Replacements in a minibinder against a Lactobacillaceae Prd domain protein

The target was a Prd domain protein from Lactobacillaceae.

Target sequence: MKLVVRQIYNNNSALVAVGQDKEAVVQGKGIGFGKRKGDVIDASAATKILYLDDSRVRGQFASLLKNIPIDIVVTVFGAVDRAKSQYHLQLLNYVYITLTDHVFQMYQRLMAGRYQPSVVPDIHERYPVEYQVAQDTLAAINTSLNVQFPQAEVKSLALHFINAQGEENDDEAQADTSVDMVSVVNDTVKAVFKEYHIQRNVANQNYFDRLMIHLQYMVERVKENAQDAEPLGADIYQEYRQKFPHSYGIASEISQQLEQRLHVQLTENERLYFIIHIQRLIHENDVQK

Starting binder sequence: SKRALRKEAKRVLKAFAQNYDDYQEAMAKASPEDKARVEQEYLAIDDEHIAQIESLFEQIRNA

This is the structural model for those sequences.
């Protein structure tokens, strides 16, 4: 497979063209050494290939964002932003994708009881700033997600920051309006959940995560100004208000704040979605109390 | 059709609401030793209903 260099990021990573219309980030020991734009890289030299293009980046972003809990995405994006603003690392934008994918895979392995420390070399002495950034990132992950990743993960997180350093290219024009909306949704839901003592735990994590993933689908609908399906009917909505008044109240508070902050109207089906998921979550909390 | 999907979604939503009533009745009758088991049984039914609703809403949206 023919990989044509578009930009060398460092000795171990590059942006490449794959055929006519595909771009990818390739990673591998020495893959960028002695290479220039237009040079050809043998695909066998890459240990990891991450495909990017407008339709597949949208599809790959949508796939990653659709299947990743919204708070994981916000936590990782915040960590990358802090690495840039506080530690002054010049990070290429692909790191938002690659680090989010890595953290979600770590999270899935941890939750499944299949977590194993990465076999990444410790290069802390060469990259002390990047290791400090990784340490802060790990702390943010553990705090925001209420999980306990071990210190051994600092090495793999640091490698993502190390490999993503380089000059920003000319195509940073996509302002992060979707990131702003995702952050508003996440912060709103998490603030209301904190008020009602709803948090991720071992018993509810699958349900909590499904709700957090659903918030990404809602953001996508709102961003595209898409119509949802016709309402199921006021009789169902009123039945749920009467049957589940506590869950209805919590869902209504979230819906009202989102509508005010995003200047949108949530659909009846989206409101029902909140009621059902919140009822499932608070049902479990009531038993714990 | 959209009409059939909407009818099925309403049926599942009513079943979810009914499962809550059934849960409360079962918990009122359960001995203290059985309460955790009863809760897990009814939570599993809730999980099935929610998965059905998620699927039906997606199908309605795409129809």
């Amino acid at each position: 497979m023919k990989l044509v260099v578009r930009q060398i990021y460092n000795n171990n990573s590059a942006l490449v063209a794959v055929g006519q219309d595909k771009e990818a980030v390739v990673q591998g020991k020495g893959i960028g050494f002695g290479k220039r734009k237009g040079d050809v890289i043998d695909a066998s030299a890459a240990t990891k290939i991450l495909y990017l293009d407008d339709s597949r980046v949208r599809g790959q972003f949508a796939s990653l964002l659709k299947n990743i809990p919204i708070d994981i995405v916000v936590t990782v994006f915040g960590a990358v932003d802090r690495a840039k603003s506080q530690y002054h690392l010049q990070l290429l934008n692909y790191v938002y994708i690659t680090l989010t994918d890595h953290v979600f895979q770590m999270y899935q392995r941890l939750m499944a009881g299949r977590y194993q420390p990465s076999v990444v070399p410790d290069i802390h002495e060469r990259y002390p700033v990047e290791y400090q950034v990784a340490q802060d990132t790990l702390a943010a992950i553990n705090t925001s997600l209420n999980v306990q990743f071990p210190q051994a993960e600092v090495k793999s997180l640091a490698l993502h920051f190390i490999n993503a350093q380089g000059e920003e290219n000319d195509d940073e024009a996509q302002a992060d309006t979707s990131v702003d909306m995702v952050s508003v949704v996440n912060d709103t839901v998490k603030a209301v959940f904190k008020e009602y003592h709803i948090q991720r735990n071992v018993a509810n994590q699958n349900y909590f995560d499904r709700l957090m993933i659903h918030l990404q689908y809602m953001v996508e609908r709102v961003k595209e100004n898409a119509q949802d399906a016709e309402p199921l009917g006021a009789d169902i909505y009123q039945e749920y208000r009467q049957k589940f008044p506590h869950s209805y109240g919590i869902a209504s508070e979230i819906s009202q704040q989102l509508e005010q902050r995003l200047h949108v109207q949530l659909t009846e089906n989206e409101r029902l979605y909140f009621i059902i998921h919140i009822q499932r979550l608070i049902h479990e909390n009531d038993v714990q109390k | 059709s959209k009409r059939a999907l909407r009818k099925e979604a309403k049926r599942v939503l009513k079943a979810f609401a009914q499962n809550y009533d059934d849960y409360q009745e079962a918990m009122a009758k359960a001995s203290p030793e059985d309460k955790a088991r009863v809760e897990q049984e009814y939570l599993a039914i809730d999980d099935e209903h929610i998965a059905q609703i998620e699927s039906l809403f997606e199908q309605i949206r795409n129809a």

All structures and binding outcomes below were predicted rather than measured, and they may be mistaken.

Round 1 made Y20->F in the starting binder, which served as the first template. Y20, in the binder's first helix, had rested against target F244. The variant ranked about level with the template and was not kept. F20 still met F244 and also reached target K243, suggesting that the ring supplied the contact and the hydroxyl added little.

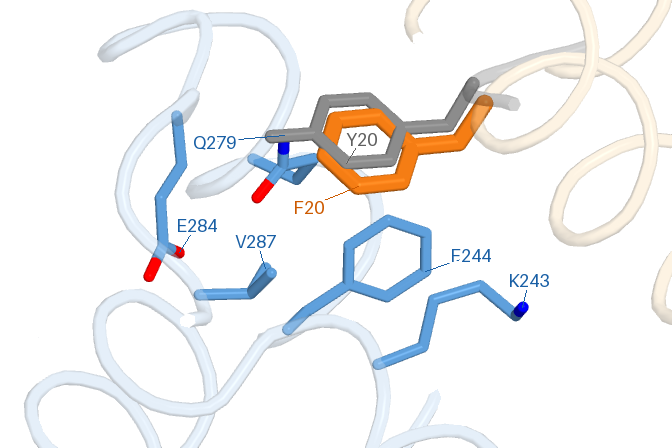
Y20->F with target K243, F244 and Q279, showing the old side chain in gray, the new one in orange and target residues in blue. In every panel, a dashed line is a polar contact in that particular model; the description keeps to bonds found in a majority of the models.

Round 2 tested Y23->I. Also in the first helix, Y23 had touched target H283 and formed a hydrogen bond with it. The ranking was essentially unchanged, and the template stayed. I23 kept the contact without the hydrogen bond, so that bond probably contributed little.

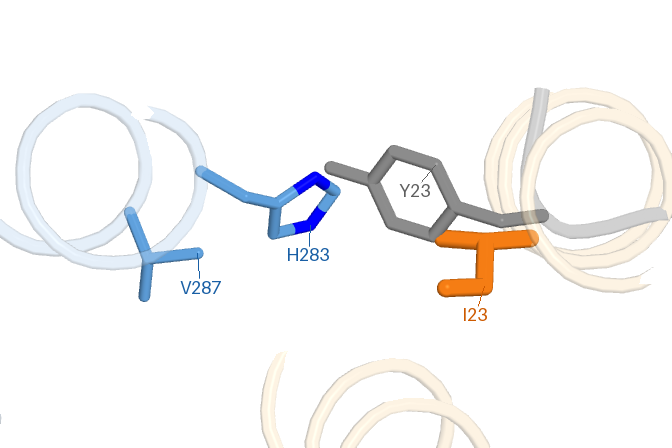
Y23->I with target H283 and V287.

Round 3 combined Y23->I/I50->F/E54->R. Y23 had engaged target H283, while in the second helix I50 had lain against target Y207, I276 and R280. E54 had formed a salt bridge with target R210 and a hydrogen bond with H277, and had touched Y273. By the model, this variant was far less likely to bind. The binder moved on the target, and I23 lost its hold on H283. F50 met I276, H277 and R280, and R54 only grazed Y273. Since Y23->I alone had been neutral, suspicion fell on the other two replacements, particularly the positive charge introduced near R210.

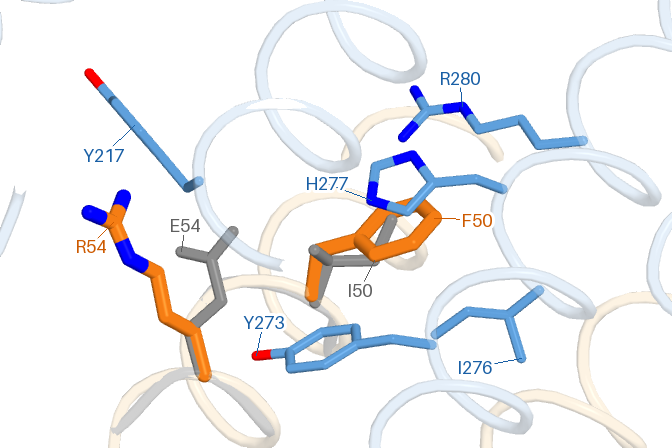
I50->F/E54->R with target Y273, I276, H277 and R280, the old binder overlaid on the new pose.

Round 4 introduced L13->P/F16->Q/L43->Y. L13 had contacted target I236, Y240 and I276, with a backbone hydrogen bond to Y240. F16 had sat among target Y240, F244, I276 and Q279, and L43 against R280 and H283. The result ranked far lower than the template. No reliable placement of the binder was obtained, so its contacts could not be read. Proline may have disrupted the first helix, and glutamine removed a ring from a largely hydrophobic patch, but neither effect could be separated from that of Y43.

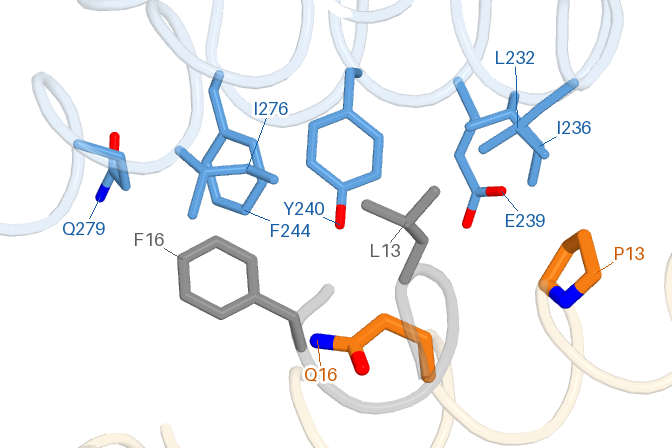
L13->P/F16->Q with target I236, Y240, F244 and I276, the variant overlaid on the earlier design's pose.

Round 5 made I60->M near the end of the second helix, where I60 had touched only A229 in a target loop. The model judged the variant more likely to bind, and it became the template. M60 kept A229 and added target L232, although binder K14 lost contact with target I236. The longer, flexible methionine apparently reached a hydrophobic surface that the branched isoleucine could not.

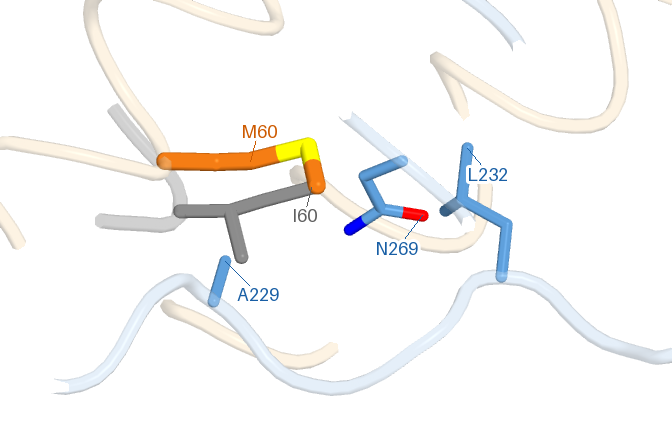
I60->M with target A229, L232 and N269.

Round 6 tested F16->Y/E39->Y/E54->R. In the new template, F16 had contacted target Y240, F244 and I276, and E39 had touched H283 and V287 with a hydrogen bond to H283. E54 had retained its links to target R210, Y273 and H277. The combination ranked lower and was dropped. Y16 kept its neighbors and added a hydrogen bond to the I276 backbone, while Y39 kept its own and moved its hydrogen bond to target E284. R54 retained only Y273. As in round 3, the charge reversal beside R210 was a plausible cause, though it was not tested alone.

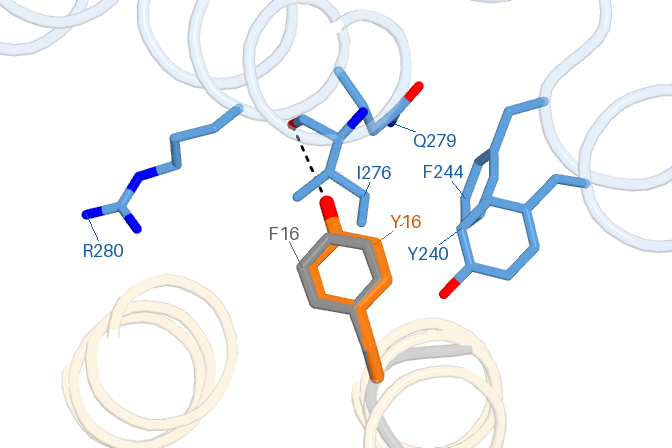
F16->Y with target Y240, F244, I276 and Q279, the old binder overlaid on the new pose.

Round 7 applied K10->R/F16->Y/E39->D. K10 had touched target L232 and formed a hydrogen bond with its backbone. F16 had occupied the patch of target Y240, F244 and I276, and E39 had engaged H283 and V287. This design ranked higher and became the template, carrying all three replacements along with M60. R10 kept both interactions with L232, reached target I236 and formed a salt bridge with D235. Y16 had the same neighbors as F16, and D39 kept only the hydrogen bond to H283. Binder L13 also gained target L232, while binder K14 lost a salt bridge with E239. The reach of arginine offered the most visible explanation, but the credit could not be divided. The presence of Y16 here suggested that it had not caused the decline in round 6.

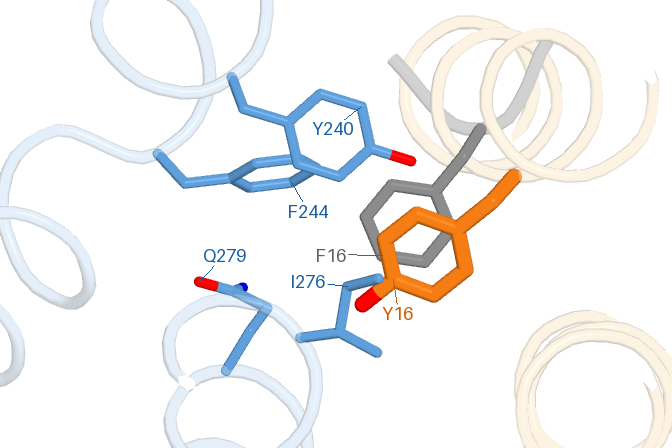
F16->Y with target Y240, F244, I276 and Q279.

Round 8 comprised R6->L/Y23->R/I53->S. R6, early in the first helix, had touched target L232 and formed a hydrogen bond with the P231 backbone. Y23 had rested on target H283, and I53 on I276. Binding was less likely by the model, so the template stood. L6 lay against target E230 and L232 without the hydrogen bond, R23 still touched H283, and S53 made no lasting contact. Serine may have been too small and polar to cover I276. A salt bridge between binder D46 and target R280 also disappeared.

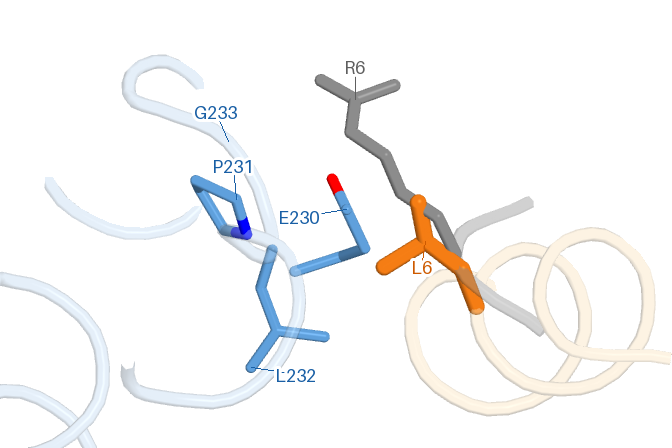
R6->L with target E230, P231 and L232.

Round 9 made I50->H, at a position that had contacted target I276 and R280 in this template. The variant ranked neither clearly higher nor lower and was not adopted. H50 met target Y207, I276 and H277, and binder Y16 gained a hydrogen bond to the I276 backbone, while binder E54 lost its salt bridge with R210. Gains and losses may have offset each other. Position 50 could evidently take a small polar ring, and the E54 salt bridge did not appear indispensable.

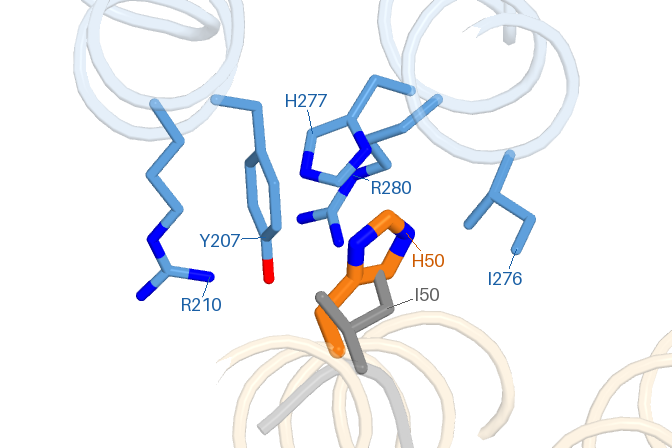
I50->H with target Y207, R210, I276, H277 and R280.

Round 10 tested R6->Y, replacing the arginine that had met target L232 and the P231 backbone. The model found the variant about as likely to bind as the template, which was retained. Y6 lay along target E230 and L232 and formed a hydrogen bond with the E230 backbone instead. This loop seemed to accept either side chain, with no need for a positive charge at position 6.

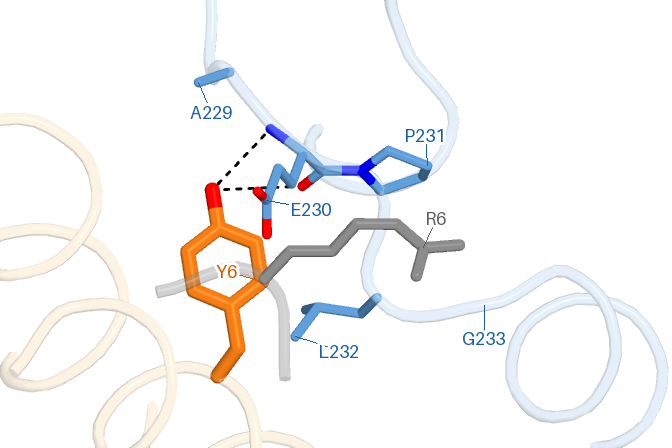
R6->Y with target E230, P231 and L232.

Round 11 combined D21->A/I53->W/N62->K. D21 had formed a salt bridge with target K243, I53 had touched I276, and N62 had made no persistent contact. The variant ranked below the template. Neither A21 nor K62 engaged the target, while W53 spread across target L232, Y273 and I276. Binder A17 and Y20 lost K243, and binder L13 lost L232. Weaker engagement of K243 or crowding by tryptophan could each have accounted for the decline.

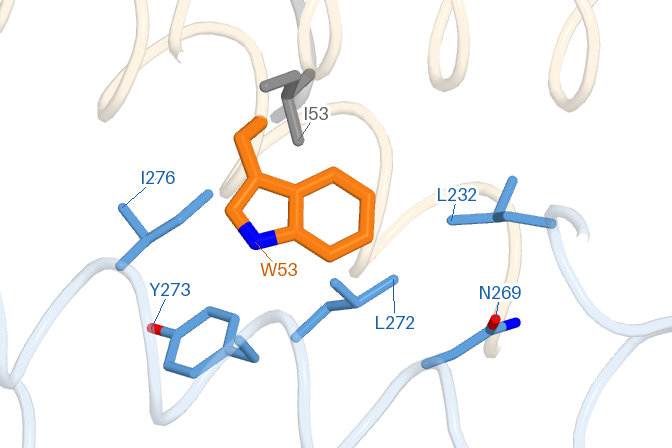
I53->W with target L232, Y273 and I276.

Round 12 made F57->R in the second helix, where F57 had lain against target L232, N269 and Y273. The ranking stayed about the same, leaving the template in place. The binder shifted, and R57 kept Y273 while forming a salt bridge with target E270. Binder I53 moved from I276 to Y273, and binder E54 lost R210 and Y273. The new charge pair may have compensated for the lost contacts.

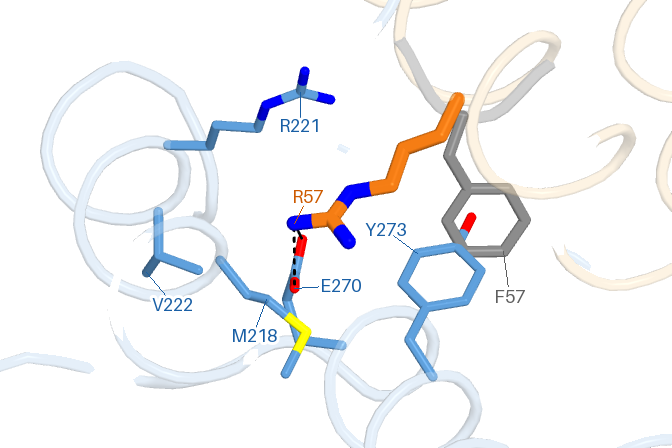
F57->R with target R221, E270 and Y273, the old binder overlaid on the new pose.

Round 13 introduced L13->Q/Y20->W/Y42->L. L13 had contacted target L232, I236 and Y240, Y20 had covered K243 and F244, and Y42 had touched H283. The model rated this design far less likely to bind, and it was discarded. The binder settled in a different position, with Q13 against target I236, E239 and Y240, W20 against F244, Q279 and H283, and L42 only brushing H283. Binder R10 lost both its interactions with L232. A polar residue in the hydrophobic site at position 13 was a likely contributor, although the bulkier W20 could also have displaced the helix.

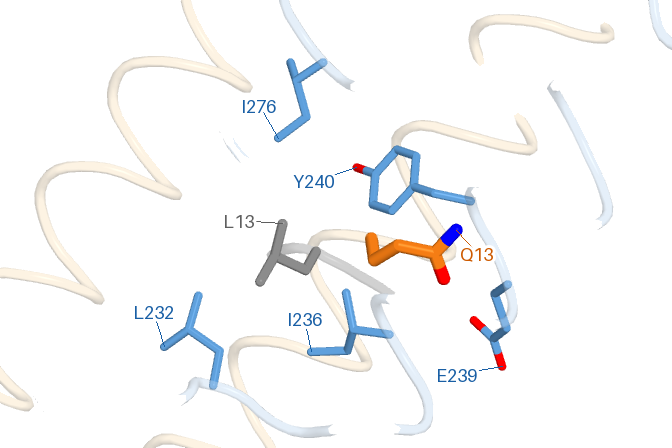
L13->Q with target L232, I236, E239 and Y240.

Round 14 tested R6->L alone, again replacing the residue that had engaged target P231 and L232. No clear change in rank followed, and the template was kept. L6 held L232 without the backbone hydrogen bond, which therefore seemed dispensable. This pointed to Y23->R or I53->S as the more probable source of the decline in round 8.

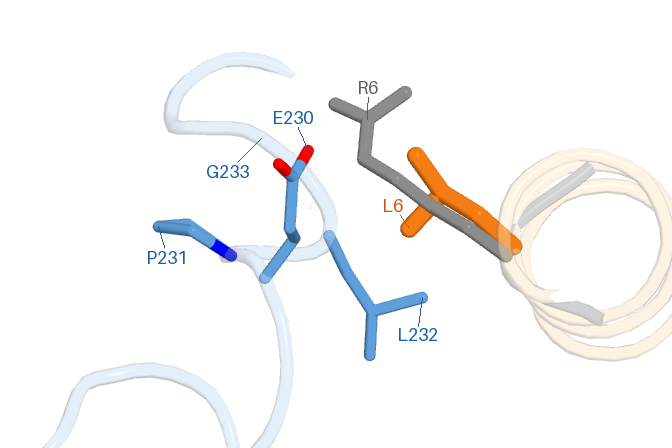
R6->L with target E230, P231, L232 and G233.

Round 15 applied R10->A/Y16->S/Y20->R. R10 had engaged target L232, D235 and I236, Y16 had met Y240, F244 and I276, and Y20 had touched K243 and F244. These replacements ranked lower and were not carried forward. The binder was repositioned, and A10 scarcely reached L232 and I236. S16 made only a hydrogen bond to Y240, and R20 kept only F244. Removing two large side chains and placing a positive charge near K243 probably weakened the first helix's predicted hold, though the individual shares were unresolved.

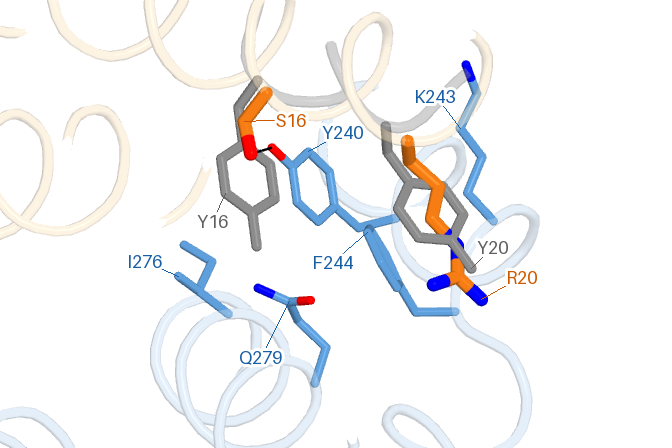
Y16->S/Y20->R with target Y240, K243, F244 and I276.

Round 16 combined Y20->K/I53->T/R61->L. Y20 had contacted target K243 and F244, I53 had touched I276, and R61 had lain against the like-charged target R221. By the model, the variant was less likely to bind than the template. K20 kept only F244, T53 made marginal contact with I276, and L61 still touched R221. The salt bridge from binder D46 to target R280 was lost. Any relief of repulsion at position 61 was apparently outweighed, perhaps by lysine near K243 or poorer coverage of I276.

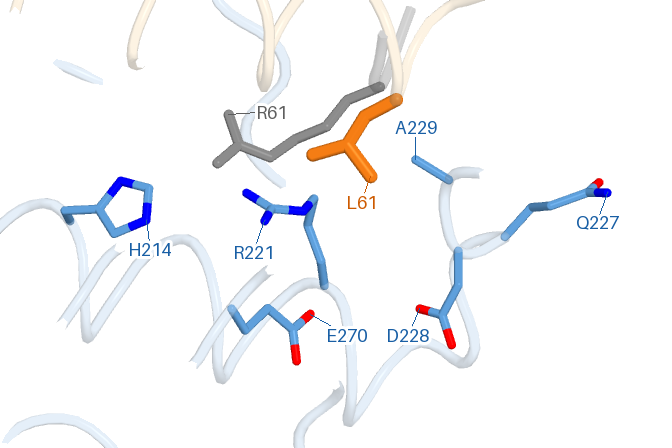
R61->L with target R221, A229 and E270.

The best design overall was the template from round 7, carrying K10->R/F16->Y/E39->D/I60->M. It ranked far higher than the starting binder, and its interface was predicted with confidence.

Final binder sequence: SKRALRKEARRVLKAYAQNYDDYQEAMAKASPEDKARVDQEYLAIDDEHIAQIESLFEQMRNA

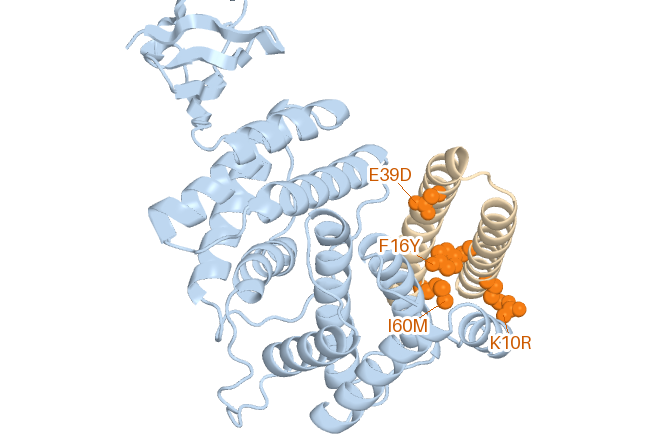
The final complex, with the target in pale blue, the binder in pale orange and the side chains that differ from the start as orange spheres.

Overall, the predictions favored a binder that covered the target's hydrophobic surface at L232, I236, Y240, F244 and I276. That role was served by leucine at binder position 13, aromatic rings at 16 and 20, isoleucine at 53 and methionine at 60, the only single replacement to raise the rank. Around this surface, the favored design matched the target's charges, with binder R10 facing D235, D21 facing K243, D46 and D47 facing R280, and E54 facing R210 and H277. Binder positions 6, 23, 50 and 57 each tolerated a change in chemistry without gain.

The predictions disfavored designs with proline or glutamine at binder position 13, glutamine or serine at 16, a positive charge at 20 or 54, or a small polar residue or tryptophan at 53. Each of these was tested only alongside other replacements, so the case for avoiding any one of them remained an inference.